# Shaping a minibinder against a HIT family protein

The target, a HIT family protein from the Parcubacteria group: MASNTKEPVHEKREECIFCAIAARSIPAEVVYEDENIIAFLDIHPHAPAHTVVIPKTHAATLLDLPEKDLQPLFTAVKKITRALLAAVAADGMTIGINHGKAAGQAIPHLHVHLMPRFRGDGGGSLHSVVRNVPQEPLEKLAARVRESLQSLS

The starting minibinder: MDLEEVRELADRLEDGKLRALLLYLYRAFMAAEEDGGDSSELYQLFRTAVRAIRRRERRRRRRRQ

In silico complex, binder last:
Amino acid sequence: MASNTKEPVHEKREECIFCAIAARSIPAEVVYEDENIIAFLDIHPHAPAHTVVIPKTHAATLLDLPEKDLQPLFTAVKKITRALLAAVAADGMTIGINHGKAAGQAIPHLHVHLMPRFRGDGGGSLHSVVRNVPQEPLEKLAARVRESLQSLS
Amino acid sequence: MDLEEVRELADRLEDGKLRALLLYLYRAFMAAEEDGGDSSELYQLFRTAVRAIRRRERRRRRRRQ
């Protein structure tokens, strides 16, 4: 099965900027850190306090992250979301992951974007991020997805 | 500036200037990604600078022990 993404097949920890931030080898505006997770402000923010949450484990995507690190990641996302909502008096939060180059992932190290939202901020919802209306009936697509999930077990 | 020039600068620049170069390349790479252009060369340049910083930090850690 061939991948249609253009991500580097192999990137070493020594070349990863997010690993360098996690090791504190380069500066970032770090807002949270524990044994498994570090979070810092995005240097090209799309919202006030736009934050990036990463596992310290070097994993290119969600699919590469060890199972044991999933809970620490989303526990931290929950904590940081609460703090950001309070810190900037946000009306909501866009929480998202760009998975793969085709979805806009620029750095091959799993990162969760937390973007505080404000009434009237001019931004859209996840429904406006992608415009590729399916030409097949939903029933056929759902059957293929269910079949694919059954083959993973 | 090409990949060989970045390697040479990364070997000679003091830490502060090397970090500045890294941040400059990172910002340039992110801007190119947002514009939808070809960013592959910028990515290679910035990876080279990251590796250089990481190597220097590793050497300093070993010398302290």

The target site combines a helical stretch (Ile17 to Ala20) with loops carrying Lys12 to Cys16, Ser25 to Pro27, Ile43, His44 and Ala106 to Pro108. All structures and binding outcomes here are computed, not measured. Each round alters the working design, the best so far. This is initially the starting minibinder, which cannot be reliably placed on the target.

## Binder helices 2 and 3

Round 1. What does Leu22Phe do in helix 2?

Result: Predicted binding is essentially unchanged. Neither version has a dependable pose, so there are no contacts to compare. Leu22 stays.

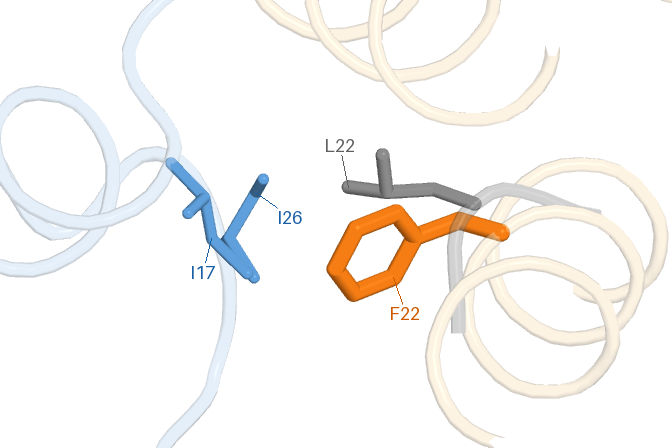
Leu22Phe near target Ile17 and Ile26, with the old side chain gray, the new one orange and target residues blue. The close-ups each come from a single predicted structure, whose polar contacts are dashed; some don't hold up in repeat predictions, and the text doesn't count them.

Round 2. How does Arg54Phe fare in helix 3?

Result: Predicted binding is improved, and the change is kept. A defined pose appears, with Phe54 against target Glu14, Cys19 and Ala20. The ring probably covers this partly nonpolar patch better than a flexible, charged arginine.

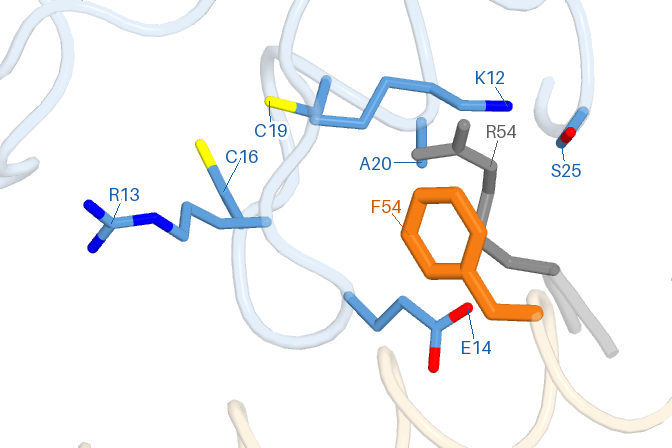
Arg54Phe with target Glu14, Cys19 and Ala20.

Round 3. What follows from Arg27Gln/Glu34Phe/Arg58Ala, spanning both helices?

Result: The trio reduces predicted binding and is dropped. In the working design, Arg27 lies against target Ile43, Glu34 hydrogen-bonds to target His44, and Arg58 forms a salt bridge with target Glu14. The variant has no reliable pose, and no single change can be blamed.

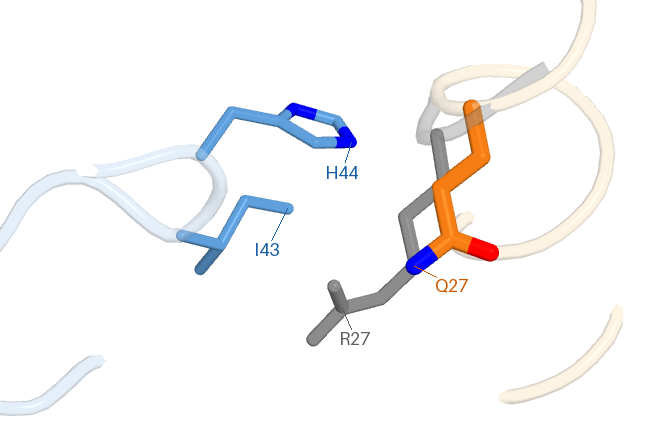
Arg27Gln with target Ile43 and His44.

Round 4. What about Leu22Tyr in helix 2?

Result: Predicted binding is sharply reduced, so Leu22 remains. The leucine rests on target Ile26, whereas tyrosine leaves the pose uncertain. A large ring with a polar tip may fit poorly there.

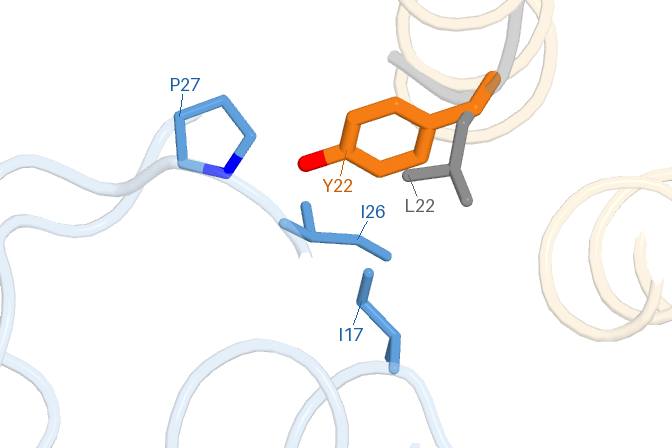
Leu22Tyr with target Ile17, Ile26 and Pro27.

Round 5. How does helix 3 take Tyr43Leu/Phe54Tyr/Arg58Tyr?

Result: The set is discarded, with predicted binding greatly reduced. Tyr43 only grazes target Ala106 and Pro108, but the other changes add a hydroxyl to the ring at target Cys19 and Ala20 and remove the salt bridge to target Glu14. Any of the three could contribute to the loss of a clear pose.

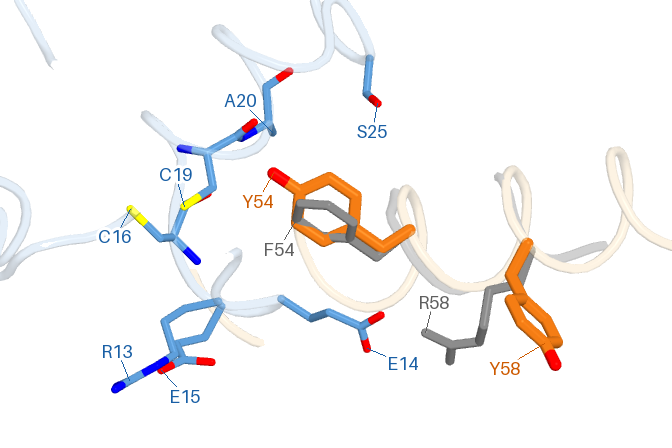
Phe54Tyr and Arg58Tyr, laid onto the earlier design's pose, with target Glu14, Cys19 and Ala20.

Round 6. What happens with Tyr26Phe/Val50Ala/Phe54Ile, across both helices?

Result: Predicted binding is heavily reduced, and none is kept. Tyr26 contacts target Ile17, Ile43 and Ile107, Val50 covers target Glu15 to Ile17, and Phe54 sits at target Cys19 and Ala20. Trimming all three may remove too much packing to hold a pose, though their effects cannot be separated.

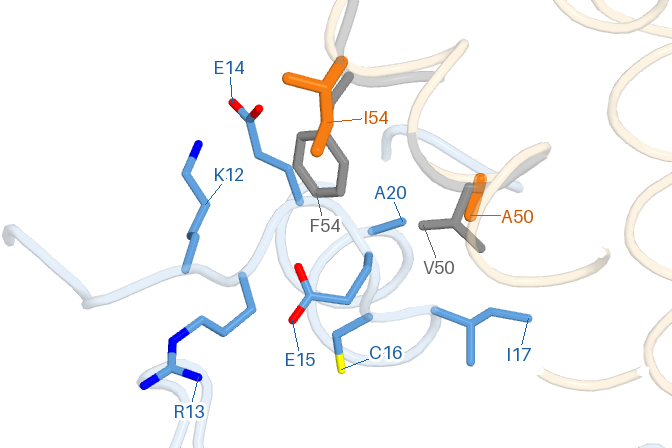
Phe54Ile and Val50Ala, laid onto the earlier design's pose, with target Glu14 to Ile17 and Ala20.

## The Ser25 loop and the Ile107 region of the target

Round 7. Does Arg19Lys, in helix 2, make a difference?

Result: It improves predicted binding and joins the working design. Lysine retains arginine's contact with target Pro27 and adds a hydrogen bond to the backbone of target Ser25, perhaps because its shorter reach suits this loop. Binder Phe46 also gains contact with target Ile107.

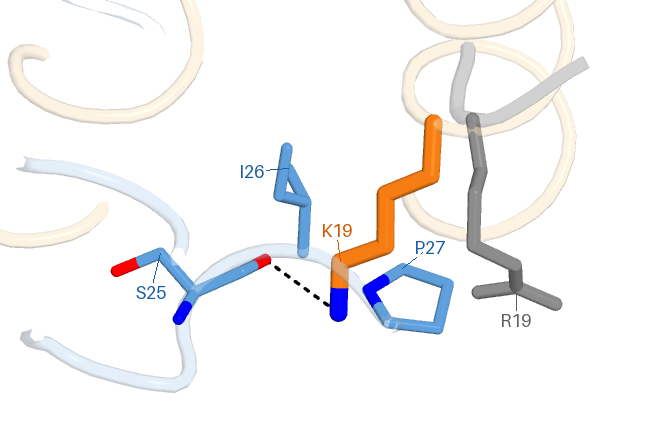
Arg19Lys with target Ser25, Ile26 and Pro27.

Round 8. What does Tyr26Leu do in helix 2?

Result: Predicted binding is greatly reduced, and Tyr26 stays. With leucine, no trustworthy pose remains. It probably cannot span target Ile17, Ile43 and Ile107 as the broad tyrosine does.

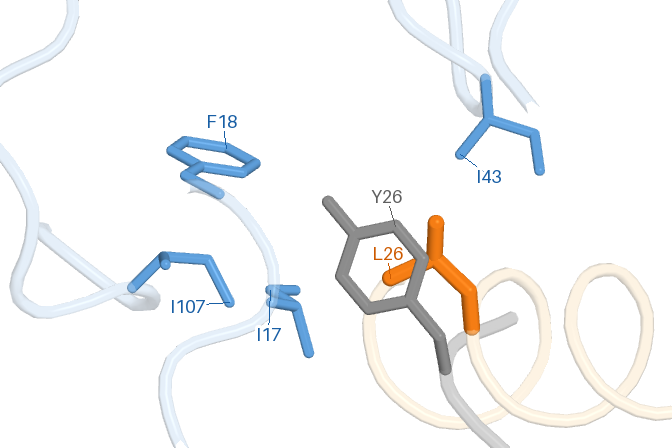
Tyr26Leu with target Ile17, Ile43 and Ile107.

Round 9. How does Tyr43Phe fare in helix 3?

Result: This change is adopted, as predicted binding is improved. Tyrosine only brushes target Ala106 and Pro108, while phenylalanine settles onto Pro108. Losing the hydroxyl plausibly lets the ring sit closer to the nonpolar proline.

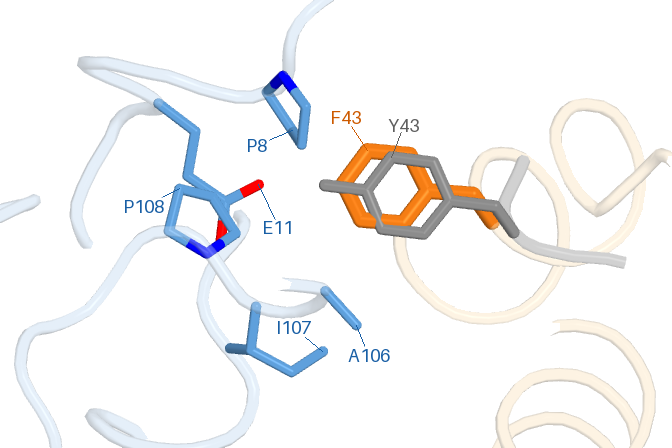
Tyr43Phe with target Ala106, Ile107 and Pro108.

Round 10. What comes of Ile53Val in helix 3?

Result: Predicted binding is sharply reduced, so Ile53 is retained. Both side chains just skim target Ser25 and Ile26, which explains little. Elsewhere, binder Leu23 loses target Pro27 and binder Glu57 loses its hydrogen bond to target Ser25, while binder Met30 gains target Ala106. A small shift in the pose may be responsible.

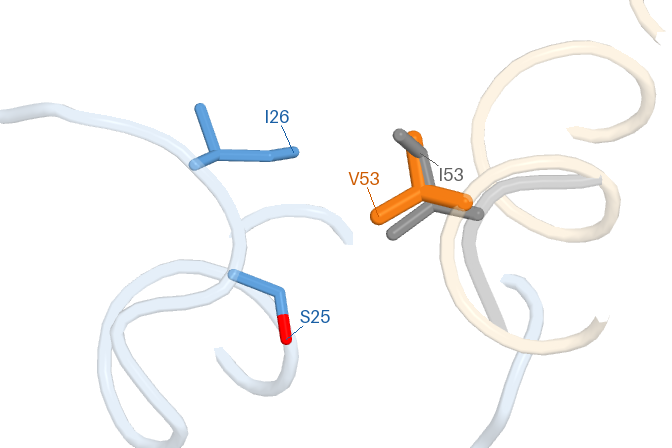
Ile53Val with target Ser25 and Ile26.

Round 11. What is the effect of Leu22Ala in helix 2?

Result: Predicted binding is improved, and Ala22 carries forward. Leucine presses on target Ile17 and Ile26, whereas alanine scarcely reaches Ile26. However, binder Lys19 now packs against target Ser25, and binder Leu23 against target Ile26. A small residue may let its neighbours approach, consistent with tyrosine's penalty and phenylalanine's lack of benefit.

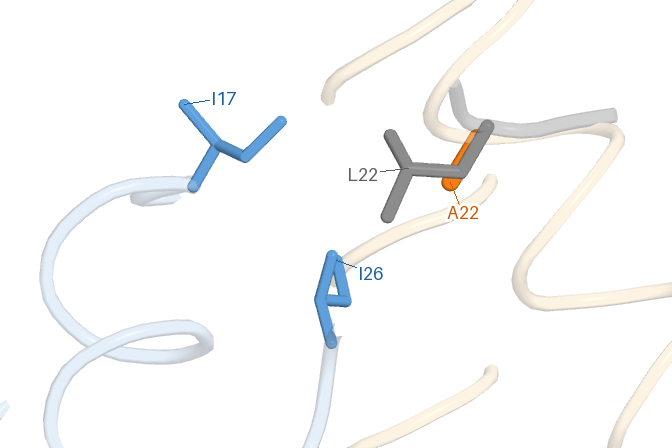
Leu22Ala with target Ile17 and Ile26.

## Around target Glu15, His44 and Ala106

Round 12. What does Arg47Gly do in helix 3?

Result: It reduces predicted binding and is set aside. Arginine lies along target Glu15 and forms a salt bridge with it, while glycine hardly meets Glu14 or Glu15. A new contact between binder Arg51 and target Glu14 apparently does not compensate.

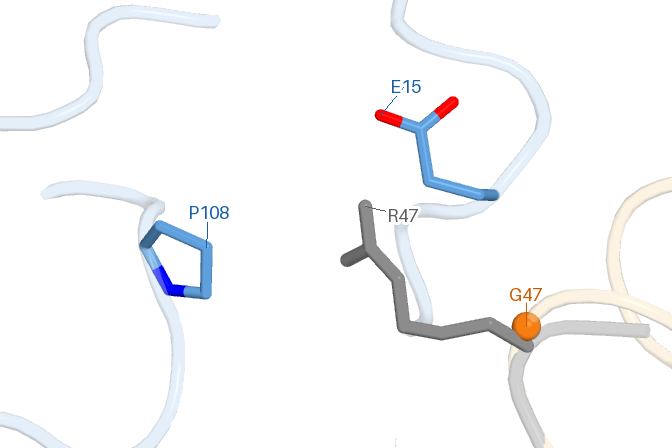
Arg47Gly with target Glu15 and Pro108.

Round 13. How does Glu33Val fare in helix 2?

Result: Predicted binding stays about the same, and Glu33 remains. Both residues rest on target Ala106, suggesting that this contact does not need a charge.

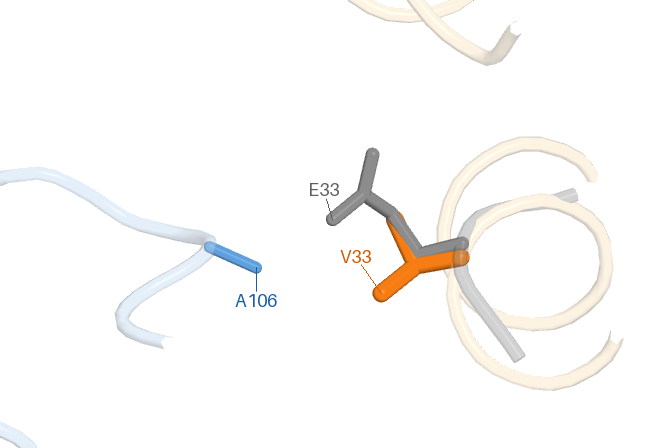
Glu33Val with target Ala106.

Round 14. What follows from Met30Leu/Phe46Met/Arg47Gly, across both helices?

Result: Together they improve predicted binding, and all are kept. Leu30 adds target Ile43 to methionine's contact with target His44. Met46 touches target Ile17 as phenylalanine did, and Gly47 again gives up the salt bridge to target Glu15. Binder Arg51 gains target Glu14 and binder Phe54 gains target Lys12, although binder Arg61 comes near that same positive lysine. Since Arg47Gly alone was unfavorable, the benefit presumably involves one or both of its partners.

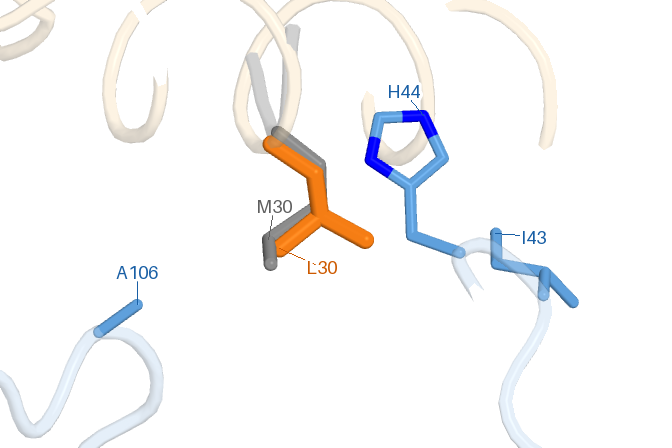
Met30Leu with target Ile43, His44 and Ala106.

## The middle of binder helix 3

Round 15. What does Ile53Val do in the present working design?

Result: This time predicted binding is roughly unchanged, and Ile53 stays. Isoleucine now sits against target Ile26, and valine reaches both Ser25 and Ile26. The changes kept since round 10 may have seated this region so that a shorter side chain suffices.

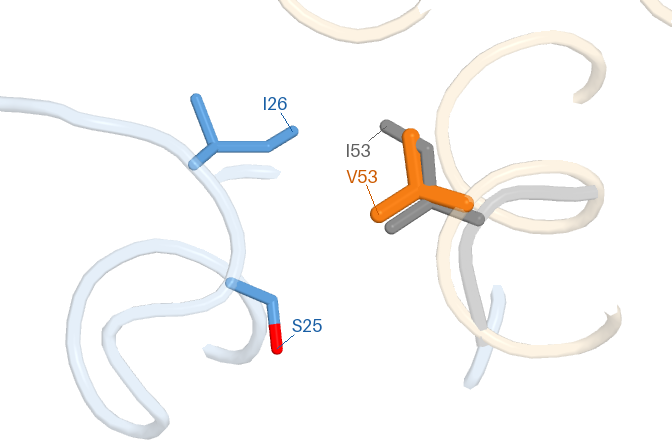
Ile53Val with target Ser25 and Ile26.

Round 16. And what of Thr48Ile, also in helix 3?

Result: The change leaves predicted binding much as it was and is not kept. Neither residue makes lasting contact with the target, which probably explains the indifference.

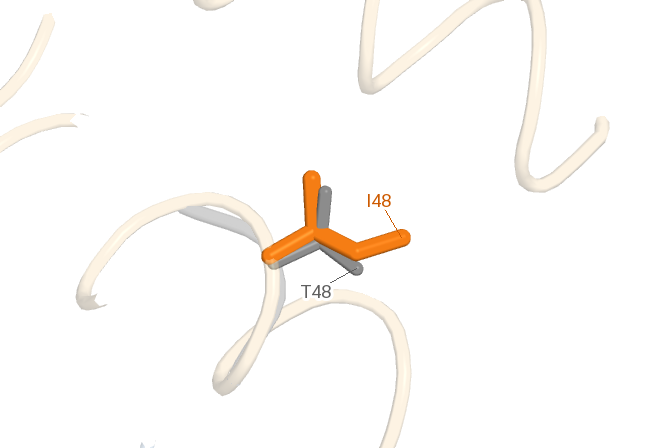
Thr48Ile, with no target residue near enough to draw.

## What this target wants

The best design comes from round 14 and carries Arg19Lys/Leu22Ala/Met30Leu/Tyr43Phe/Phe46Met/Arg47Gly/Arg54Phe. Its modelled interface is confident, and its predicted binding is greatly improved over the start.

Final sequence: MDLEEVRELADRLEDGKLKALALYLYRAFLAAEEDGGDSSELFQLMGTAVRAIFRRERRRRRRRQ

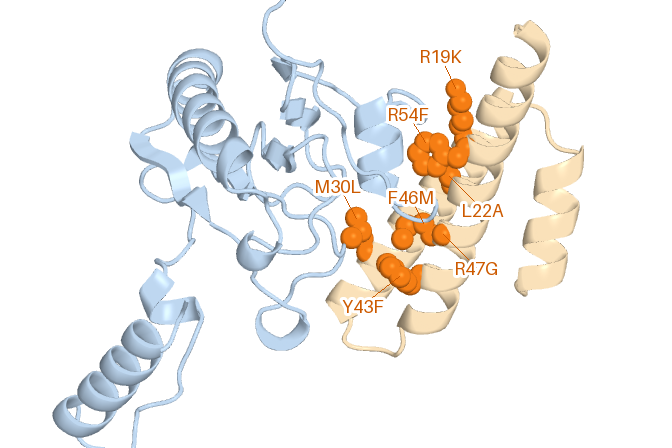
The final complex, with the target pale blue, the binder pale orange and side chains that differ from the start as orange spheres.

The predictions favor a largely nonpolar interface with well-placed rings: binder Tyr26 across target Ile17, Ile43 and Ile107, Phe43 on target Pro108, and Phe54 over target Cys19 and Ala20. Further hydrophobic packing comes from binder Leu23 and Ile53 at target Ile26, Phe29 at target Ile107, Leu30 at target Ile43, and Met46 and Val50 at target Ile17.

Around this core, the models favor complementary polar groups. Binder Lys19 and Glu57 hydrogen-bond to target Ser25, while binder Arg51 and Arg58 pair with target Glu15 and Glu14, respectively.

The predictions argue for keeping binder position 22 small, and against tyrosine there or leucine at 26. Removing Arg47 on its own is unfavorable, and shortening Ile53 is tolerated only in the later design, so both need judging together with the rest of the interface.